The target was a putative bacterial ester cyclase, with this sequence: MSLTPESAMHAWFENLWNKGDETTIDTMLHVDGVVHGLPTPDGQPIRGPEAFKPFYRKFRTAFPDMSIEIVHSVTQGDMTLAHCRVKGTHSGDGIGLAATGRPIEFWGFALGRFDNGQLVEGWNCFDFLEMYQQCGVGLNLPPG

The starting design was a 71-residue minibinder: SLKITYDGILTVVNLALQRRGIYPRLVVRFDLDDKEVYDKFKKKLGDKFPQLDFYKEGDDYIIELDLAKKN

The two are predicted to dock like this:
């Protein structure tokens, strides 16, 4: 019996990000799955489990204590929308910045479409620019 | 100074372009000790992103994306 879309979204964040279980990628990201809106150097969606693994490892290196709380969720049909709070400490290098030791806390939304408990398409709208600003990248209005 | 890699700059520039109209600008600042890195990045990024400005401000070297000017 497969997970419902809502329980699959919770299990995705809990197992992959909160518990750091990388095997979640092979079990819960569909082989043809597409994930939009994550911070990548090429600005393109991540396609498939093998491409997701390097992204995941970089984030785990940068924020080994990352935690993601689903504050609210809404499910319609095969889709779940999750309102999330992300916390962590920038203690490793993986996001293109040398570790700063700075805490991060930011918010976002993840919309997932699931098929038999596997993510077939995901759309992320998290405040990743705020994350980088908290780690020291300048996001400022121009001076004078 | 902030120790950002080329992949890091690519990531933040693409994030800012995807969020165009929400953030007024992205600024990455290099000091004099990082001029060689800045010059390499300027050459590589200038070809990919004509929207980026490269200039000196005091003793610092700046890569700037002004999202407000393009909207």
């Amino acid at each position: 019996m497969s997970l419902t879309p809502e329980s699959a979204m919770h299990a995705w964040f809990e197992n992959l990000w909160n518990k750091g279980d990388e095997t979640t990628i092979d079990t819960m990201l569909h082989v043809d799955g597409v994930v939009h809106g994550l911070p990548t150097p090429d600005g393109q969606p991540i396609r498939g489990p093998e491409a997701f693994k390097p992204f995941y490892r970089k984030f785990r290196t940068a924020f080994p204590d990352m935690s993601i709380e689903i504050v609210h969720s809404v499910t319609q049909g095969d889709m779940t929308l999750a309102h999330c709070r992300v916390k962590g400490t920038h203690s490793g290098d993986g996001i293109g910045l040398a570790a700063t030791g700075r805490p991060i806390e930011f918010w976002g939304f993840a919309l997932g479409r699931f098929d038999n408990g596997q993510l077939v398409e995901g759309w992320n709208c998290f405040d990743f620019l705020e994350m980088y600003q908290q780690c020291g990248v300048g996001l400022n209005l121009p001076p004078g | 100074s902030l120790k950002i890699t080329y992949d890091g700059i690519l990531t933040v520039v693409n994030l800012a372009l995807q969020r165009r109209g929400i953030y007024p600008r992205l600024v990455v600042r290099f000091d004099l000790d990082d001029k060689e890195v800045y010059d390499k990045f300027k050459k590589k990024l200038g070809d990919k992103f004509p929207q980026l400005d490269f200039y000196k401000e005091g003793d610092d070297y700046i890569i700037e994306l002004d999202l407000a000017k393009k909207n």

The site on the target comprised a loop from Pro39 to Gly43, another from Ile95 to Ala98, and a hydrophobic helical patch of Phe128, Leu129 and Tyr132 beside Asp127. It also took in the stretch from Gly136 to Pro142, where Gly138, Leu139 and Asn140 formed a strand. All structures and binding effects were computed, not measured, by a model that predicted each complex and rated its interface.

Round 1 made Y23R in a binder loop. The starting design could not be placed reliably on the target, so Tyr23 had no assignable partners. Predicted binding improved greatly, and this design became the template, the running best on which mutations were made. Arg23 held no consistent contact, leaving the gain unexplained, although attraction to the target's acidic Asp127 was conceivable.

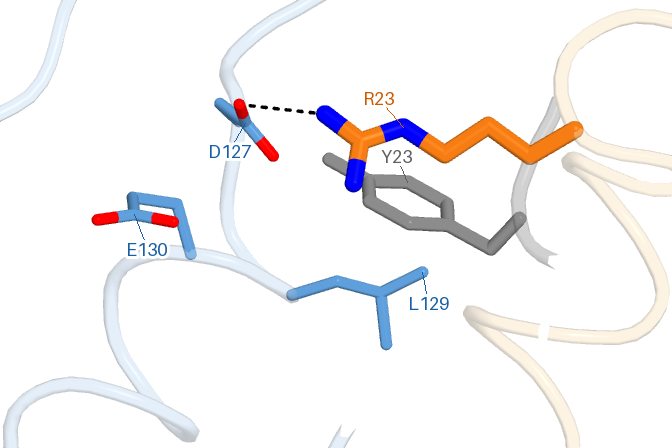
Y23R is shown with target Asp127, Leu129 and Glu130, the old side chain in gray, the new in orange and the target residues in blue. Dashes in these pictures mark polar contacts in a single prediction; the text goes by what most predictions agree on, which may be fewer bonds.

Round 2 combined L2Y, L15W and L26I. Leu2 had rested on target Leu97 and Gly136, while Leu26 grazed target Leu129, Leu139 and Asn140. Leu15, in the binder's first helix, had nestled against target Pro39, Phe128, Leu129 and Tyr132. The modelled interaction got much weaker, and no dependable placement remained. Tryptophan may have been too large for that enclosed position, though its effect was not isolated.

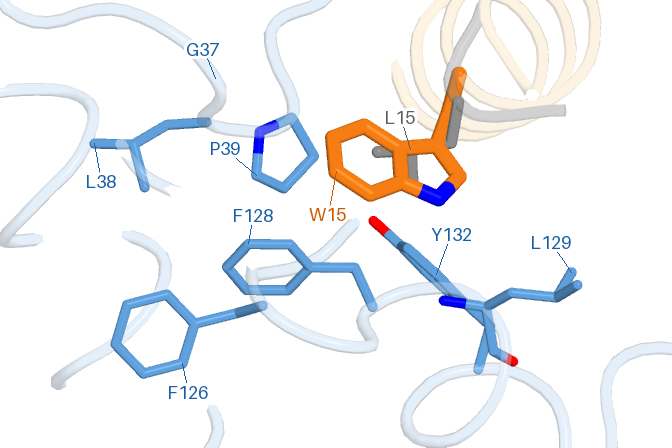
L15W is shown among target residues including Pro39, Phe128, Leu129 and Tyr132.

In round 3, the loop mutation L26N accompanied V28Y and R29E in the binder's first strand. Leu26 had made only glancing contacts, Val28 had lain against target Leu139, and Arg29 had shared a backbone hydrogen bond with target Gly138. The variant was far inferior by the score. Tyr28 still met Leu139, but Asn26 made no lasting contact and Glu29 bonded to target Asn140 instead. The binder shifted, detaching its Leu2 and Thr5, which suggested that altered strand pairing disturbed the wider interface.

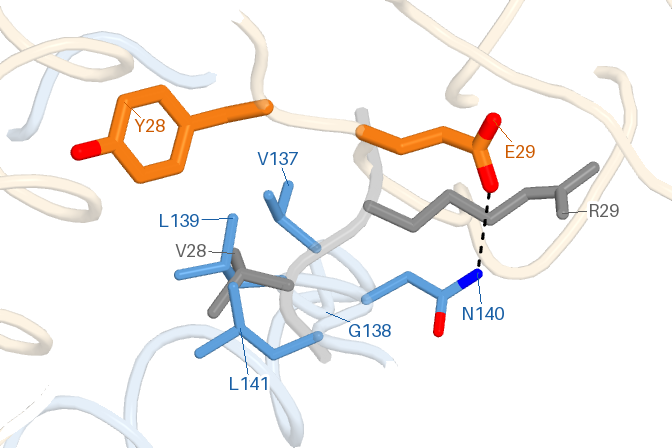
R29E and V28Y appear beside target residues Val137 to Leu141.

Round 4 tried L10M and Q18E in the first helix, where Leu10 had touched target Pro41 and Gln18 had hydrogen-bonded to the backbone of target Gly43. The pair was expected to hurt badly, and the binding arrangement became uncertain. A new negative charge near target Asp42 was one possible cause.

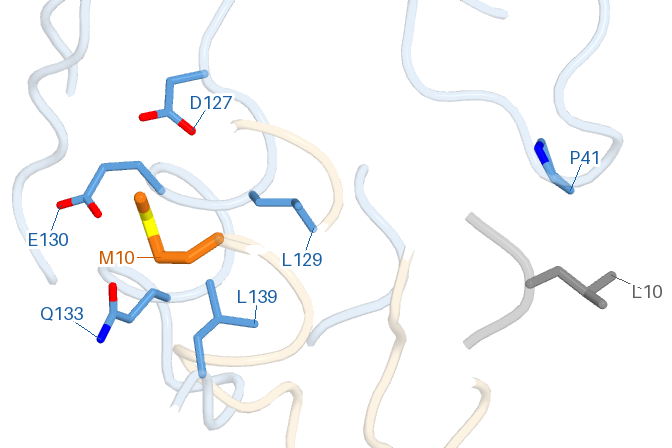
L10M is overlaid on the template's pose, with target residues including Pro41, Asp127 and Leu129.

Round 5 brought L2V, A16V and L26Q. Leu2 had contacted target Leu97 and Gly136, while Ala16 in the helix and Leu26 both skimmed target Leu129. Predicted binding fell sharply, with no trustworthy placement. Valine is bulkier than alanine and less suited to a helix, so A16V may have contributed.

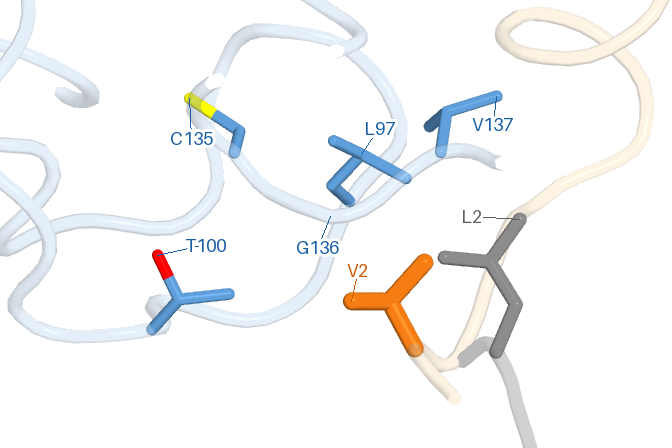
L2V is drawn with target residues including Leu97, Gly136 and Val137.

Round 6 put aromatic residues along the helix through D7W, V12Y and R19W. Asp7 had met target Pro41, Val12 had met target Tyr132, and Arg19 had formed a salt bridge with target Asp127 while leaning on Leu129. The design was predicted to bind far more weakly and could not be positioned with confidence. The added bulk probably kept the helix from seating.

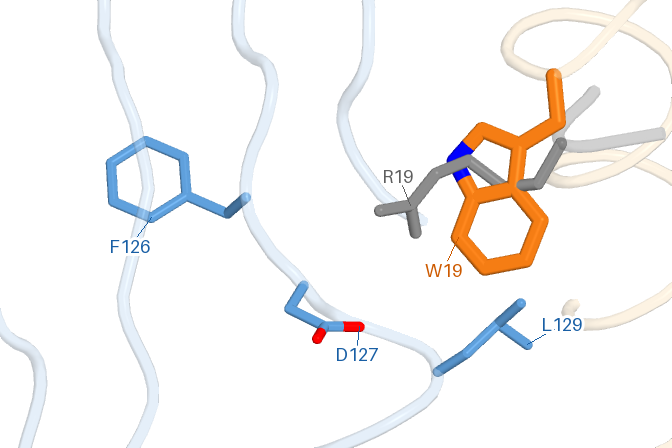
R19W is overlaid on the template's pose beside target Phe126, Asp127 and Leu129.

Round 7 tested L10I alone, at the helix position resting on target Pro41. The modelled interaction got weaker. Ile10 still reached Pro41, but binder Thr11 lost target Thr40, and binder Asn14 and Gln18 lost target Gly43. Branching close to the backbone seemed to disturb how the helix met this loop.

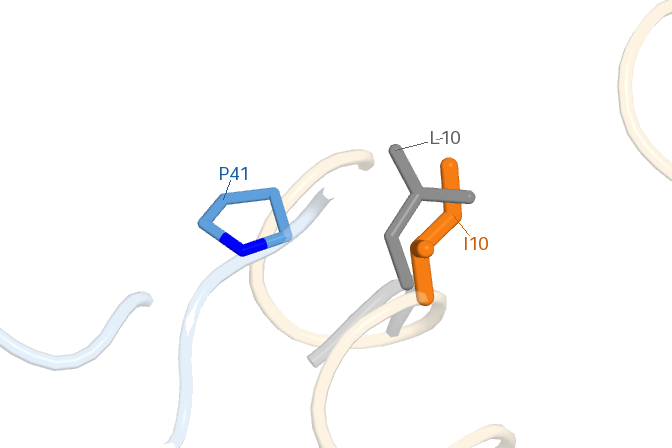
L10I is shown next to target Pro41.

Round 8 introduced G8A, R19Q and Y55F. Gly8 had only brushed target Ile95 and Gly96, Arg19 had held the salt bridge to target Asp127, and Tyr55, in the binder's second strand, had no regular partner. The result was far superior by the score and became the template. Ala8 now sat against Gly96, Gln19 merely grazed target Leu129, and Phe55 stayed out of contact. Alanine plausibly filled a small gap and steadied the helix, but the credit could not be apportioned. The gain came despite losing the salt bridge and hydrogen bonds from binder Thr5 and Gln18 to the target backbone.

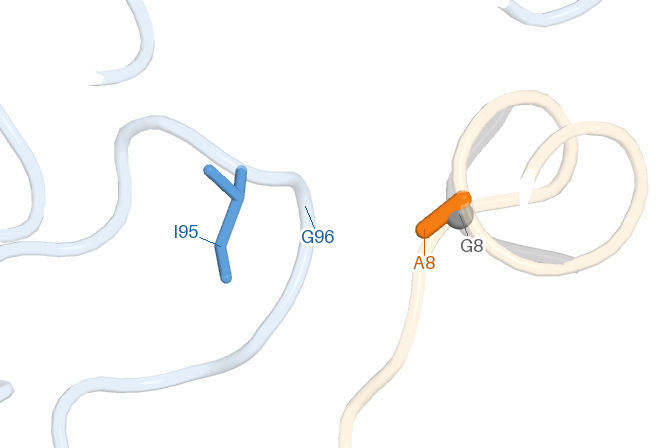
G8A is shown with target Ile95 and Gly96.

Round 9 paired L10M with G21K in the same helix. Leu10 had lain on target Pro41, and Gly21 had no persistent contact. Predicted binding improved, and both mutations joined the template. Met10 kept the Pro41 contact and Lys21 added none, so the contacts offered no explanation, though replacing glycine may have stabilized the helix. The result cast suspicion on Q18E in round 4, albeit on a different template.

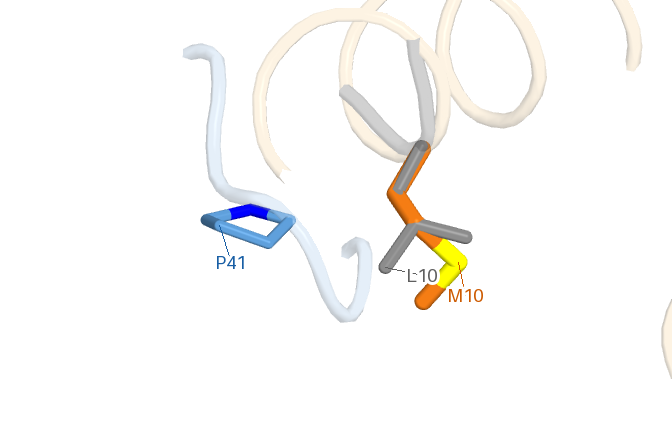
L10M appears beside target Pro41.

Round 10 made I4F, Q19M and V27S. Ile4, in the binder's N-terminal loop, had pressed on target Leu97, and Gln19 had skimmed target Leu129. Val27, in the first strand, had paired its backbone with target Asn140 and touched Pro142. The modelled interaction weakened greatly, leaving no credible placement. Extra bulk at position 4 and a less strand-favoring residue at 27 were both plausible causes.

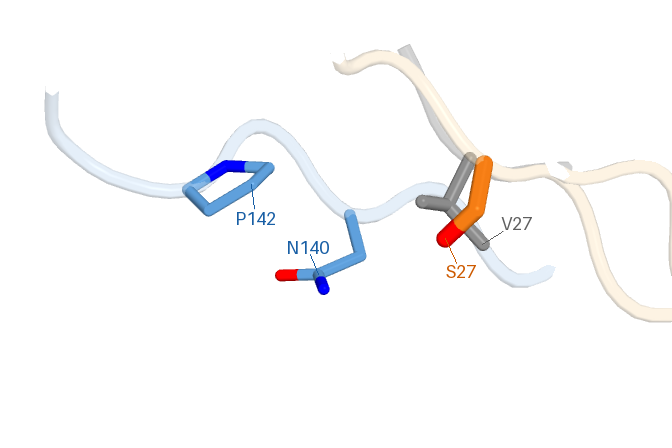
V27S is drawn with target Asn140 and Pro142.

Round 11 combined A8I, V12G and V27Q. Ala8 had contacted target Gly96, Val12 target Tyr132, and Val27 target Asn140 and Pro142. These mutations were expected to hurt severely, and the binder's position was unresolved. Isoleucine may have crowded Gly96, while glycine removed a hydrophobic side chain and probably loosened the helix.

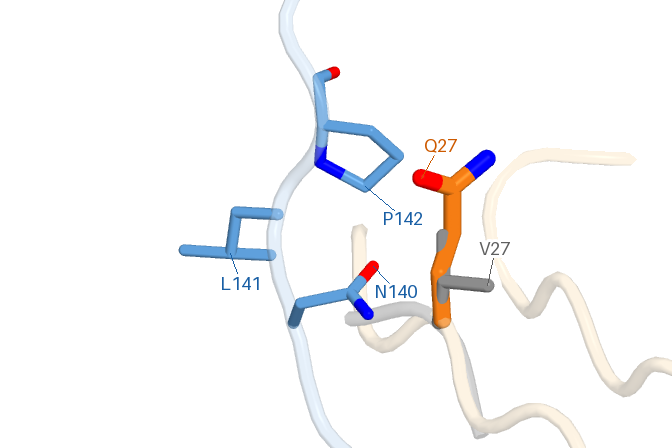
V27Q is overlaid on the template's pose with target Asn140, Leu141 and Pro142.

Round 12 took I4F by itself, replacing the isoleucine that lay on target Leu97. Predicted binding was greatly reduced. Phe4 reached both Leu97 and target Val137, but binder Leu2 lost Val137 and binder Lys3 no longer rested on target Ala98. The ring apparently made room at its neighbors' expense, and it could have accounted for much of the loss in round 10.

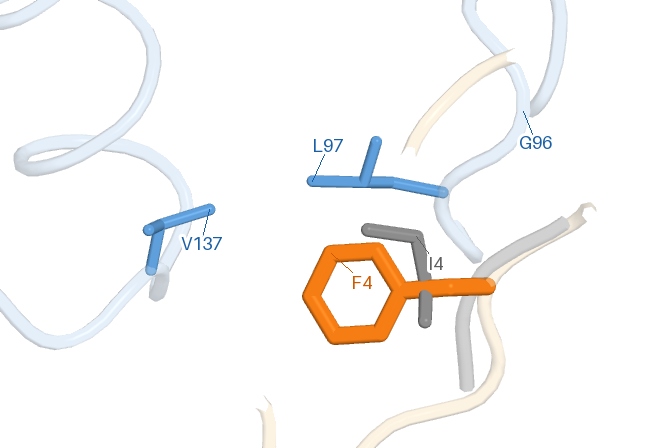
I4F is shown with target Gly96, Leu97 and Val137.

In round 13 the mutations were T5Y and V27N. Thr5 had lain against target Gly96, bonded backbone to backbone, and Val27 had engaged target Asn140 and Pro142. By the score, the variant was far inferior. The backbone bonds survived and Tyr5 also reached target Leu97, but Asn27 lost Pro142. Either that lost hydrophobic contact or the bulk of tyrosine could have been responsible.

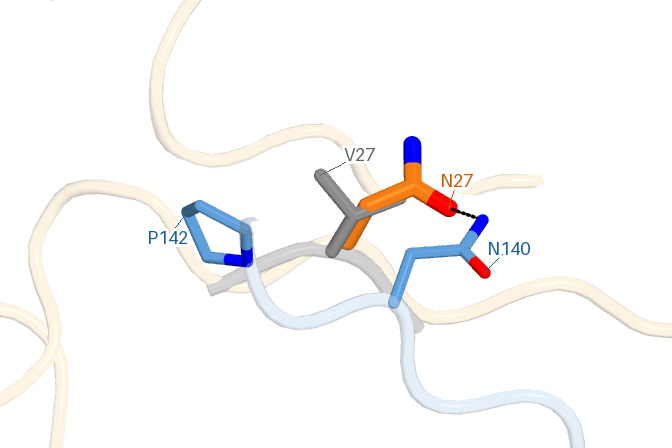
V27N appears with target Asn140 and Pro142.

Round 14 joined N14L to V27T. Asn14, in the helix, had hydrogen-bonded to the backbone of target Pro41 and touched Gly43, while Val27 lay along target Asn140 and Pro142. The design was predicted to bind more weakly. Leu14, whose side chain cannot hydrogen-bond, met target Asp42 instead, and Thr27 kept its backbone pairing but lost Pro142. Either loss might have mattered.

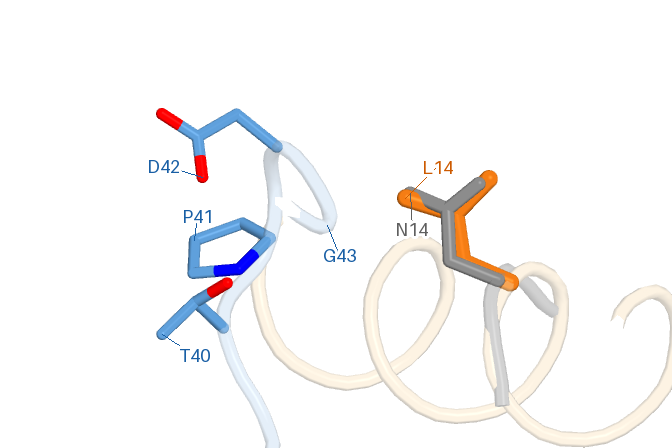
N14L is shown beside target Thr40, Pro41, Asp42 and Gly43.

Round 15 made L2S, R23S and V27Q. Leu2 had covered target Leu97, Gly136 and Val137, Arg23 by now brushed target Asp127, Leu129 and Leu139, and Val27 met target Asn140 and Pro142. Predicted binding dropped steeply. Neither serine held a contact, yet Gln27 kept its partners and added a hydrogen bond to Asn140, and binder Arg25 reached target Gly144. Given round 1, removal of Arg23 was a reasonable suspect.

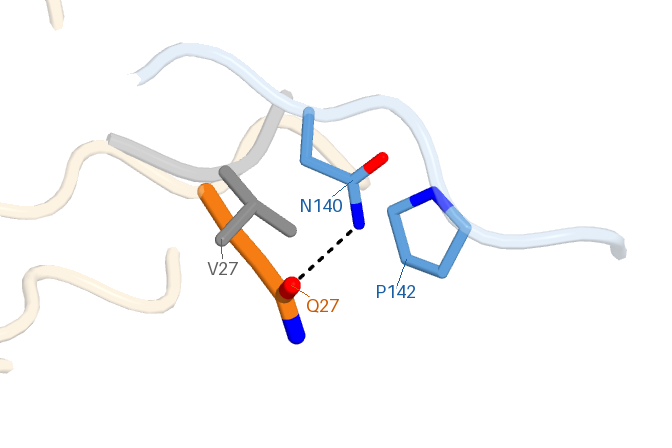
V27Q is drawn next to target Asn140 and Pro142.

Round 16 tested A16I alone, where the helix had only just reached target Leu129. The modelled interaction became much weaker, and no reliable complex emerged. As with valine in round 5, a larger, branched side chain probably did not fit, whether against the target or within the binder's own fold.

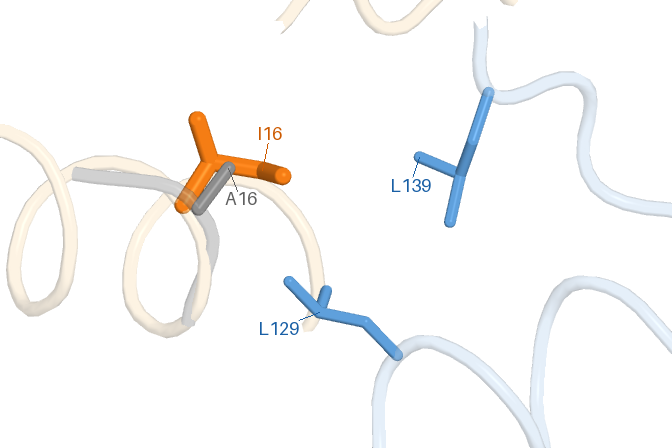
A16I is shown with target Leu129 and Leu139.

Round 17 brought together A8V, M10S and F30L. Ala8 had sat on target Gly96, Met10 on target Pro41, and Phe30, in the first strand, on target Val137. The set was expected to hurt greatly, and the placement was too uncertain to assign contacts. Valine may have overfilled position 8 while the smaller residues at 10 and 30 gave up hydrophobic surface.

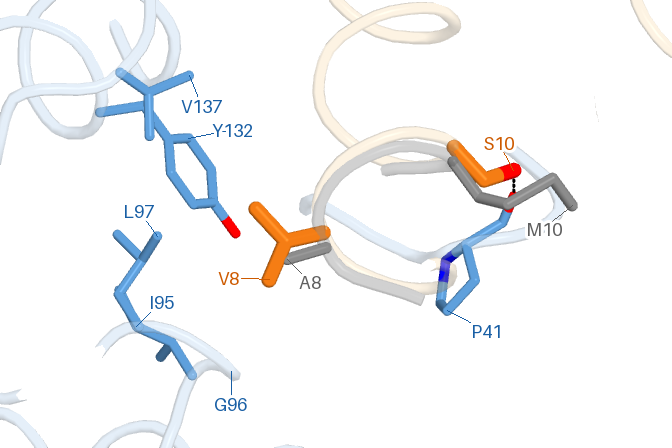
A8V and M10S appear with target residues including Pro41, Ile95, Gly96 and Leu97.

Round 18 used V12S, A16W and L26M. Val12 had contacted target Tyr132, Ala16 had grazed target Leu129, and Leu26 in this template rested on target Leu139. The variant scored as far inferior and had no well-defined position. That agreed with limited room at 16, although a polar serine facing Tyr132 may also have been costly.

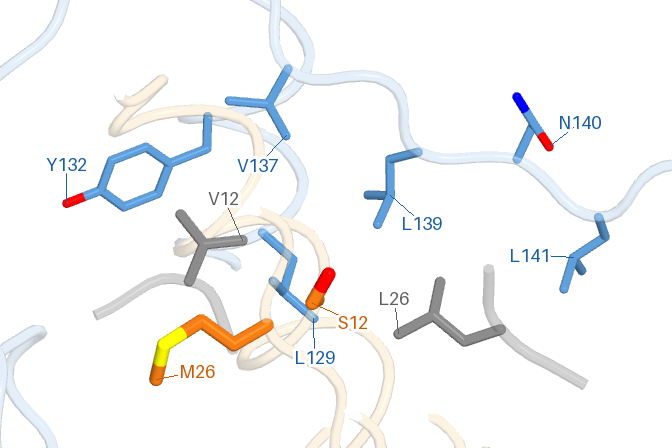
L26M and V12S are overlaid on the template's pose with target residues including Leu129, Tyr132 and Leu139.

Round 19 paired L2N with R29Q. Leu2 had touched target Leu97, Gly136 and Val137, and Arg29 had paired its backbone with target Gly138. Predicted binding was essentially unchanged, and the template was kept. Gln29 preserved the backbone bond, Asn2 made no stable contact, and binder Lys3 stopped resting on target Ala98. Meanwhile binder Gln19 and Val27 settled against target Leu129 and Asn140, respectively. Leu2 therefore seemed dispensable, or its loss was offset, making it a doubtful explanation for rounds 2, 5 and 15.

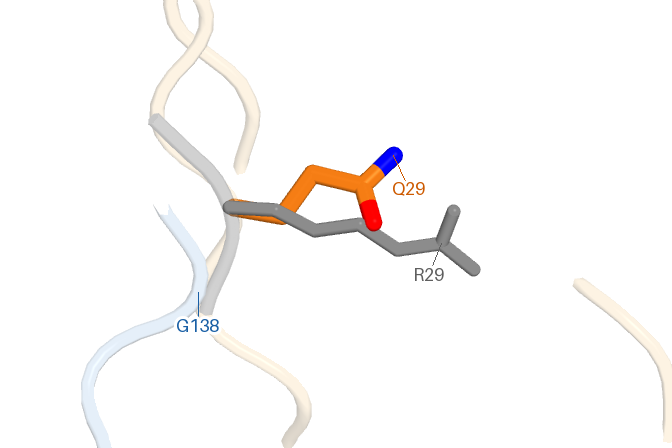
R29Q is shown beside target Gly138.

The best design was the template from round 9, which carried G8A, L10M, R19Q, G21K, Y23R and Y55F. It had a confidently modelled interface and was predicted to bind far more tightly than the start.

Its sequence was: SLKITYDAIMTVVNLALQQRKIRPRLVVRFDLDDKEVYDKFKKKLGDKFPQLDFFKEGDDYIIELDLAKKN

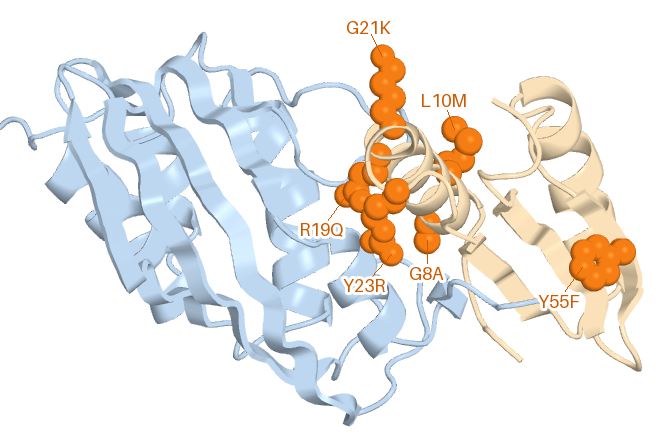
The whole final complex is shown with the target in pale blue, the binder in pale orange and the side chains that differ from the start as orange spheres.

Overall, the predictions favored a closely fitting helix flanked by segments that paired with the target's backbone. Binder Lys3 and Thr5 bonded to target Ala98 and Gly96, with an aliphatic Ile4 between them on target Leu97. Binder Val27 and Arg29 bonded to target Asn140 and Gly138, while hydrophobic side chains at 26, 27, 28 and 30 covered target Leu139, Pro142 and Val137. Every design with a polar residue at 27 fared worse, though each carried other mutations. Positions 2 and 29 tolerated neutral polar replacements made together.

Along the helix, the favored pattern placed Thr11, Val12 and Leu15 against the target's surface around Tyr132 and Pro39, with small alanines at 8 and 16. Target Pro41 was met by binder Asp7, a flexible Met10 and a hydrogen-bonding Asn14. Beyond the helix, arginine was strongly preferred to tyrosine at 23 despite little direct contact, whereas the salt bridge from 19 was not required. The clearest things to avoid, each tested alone, were phenylalanine at 4 and isoleucine at 10 or 16. Combined mutations also argued, less directly, against large aromatics on the helix's binding face, branched residues at 8, glycine or serine at 12, and glutamate at 18 or 29.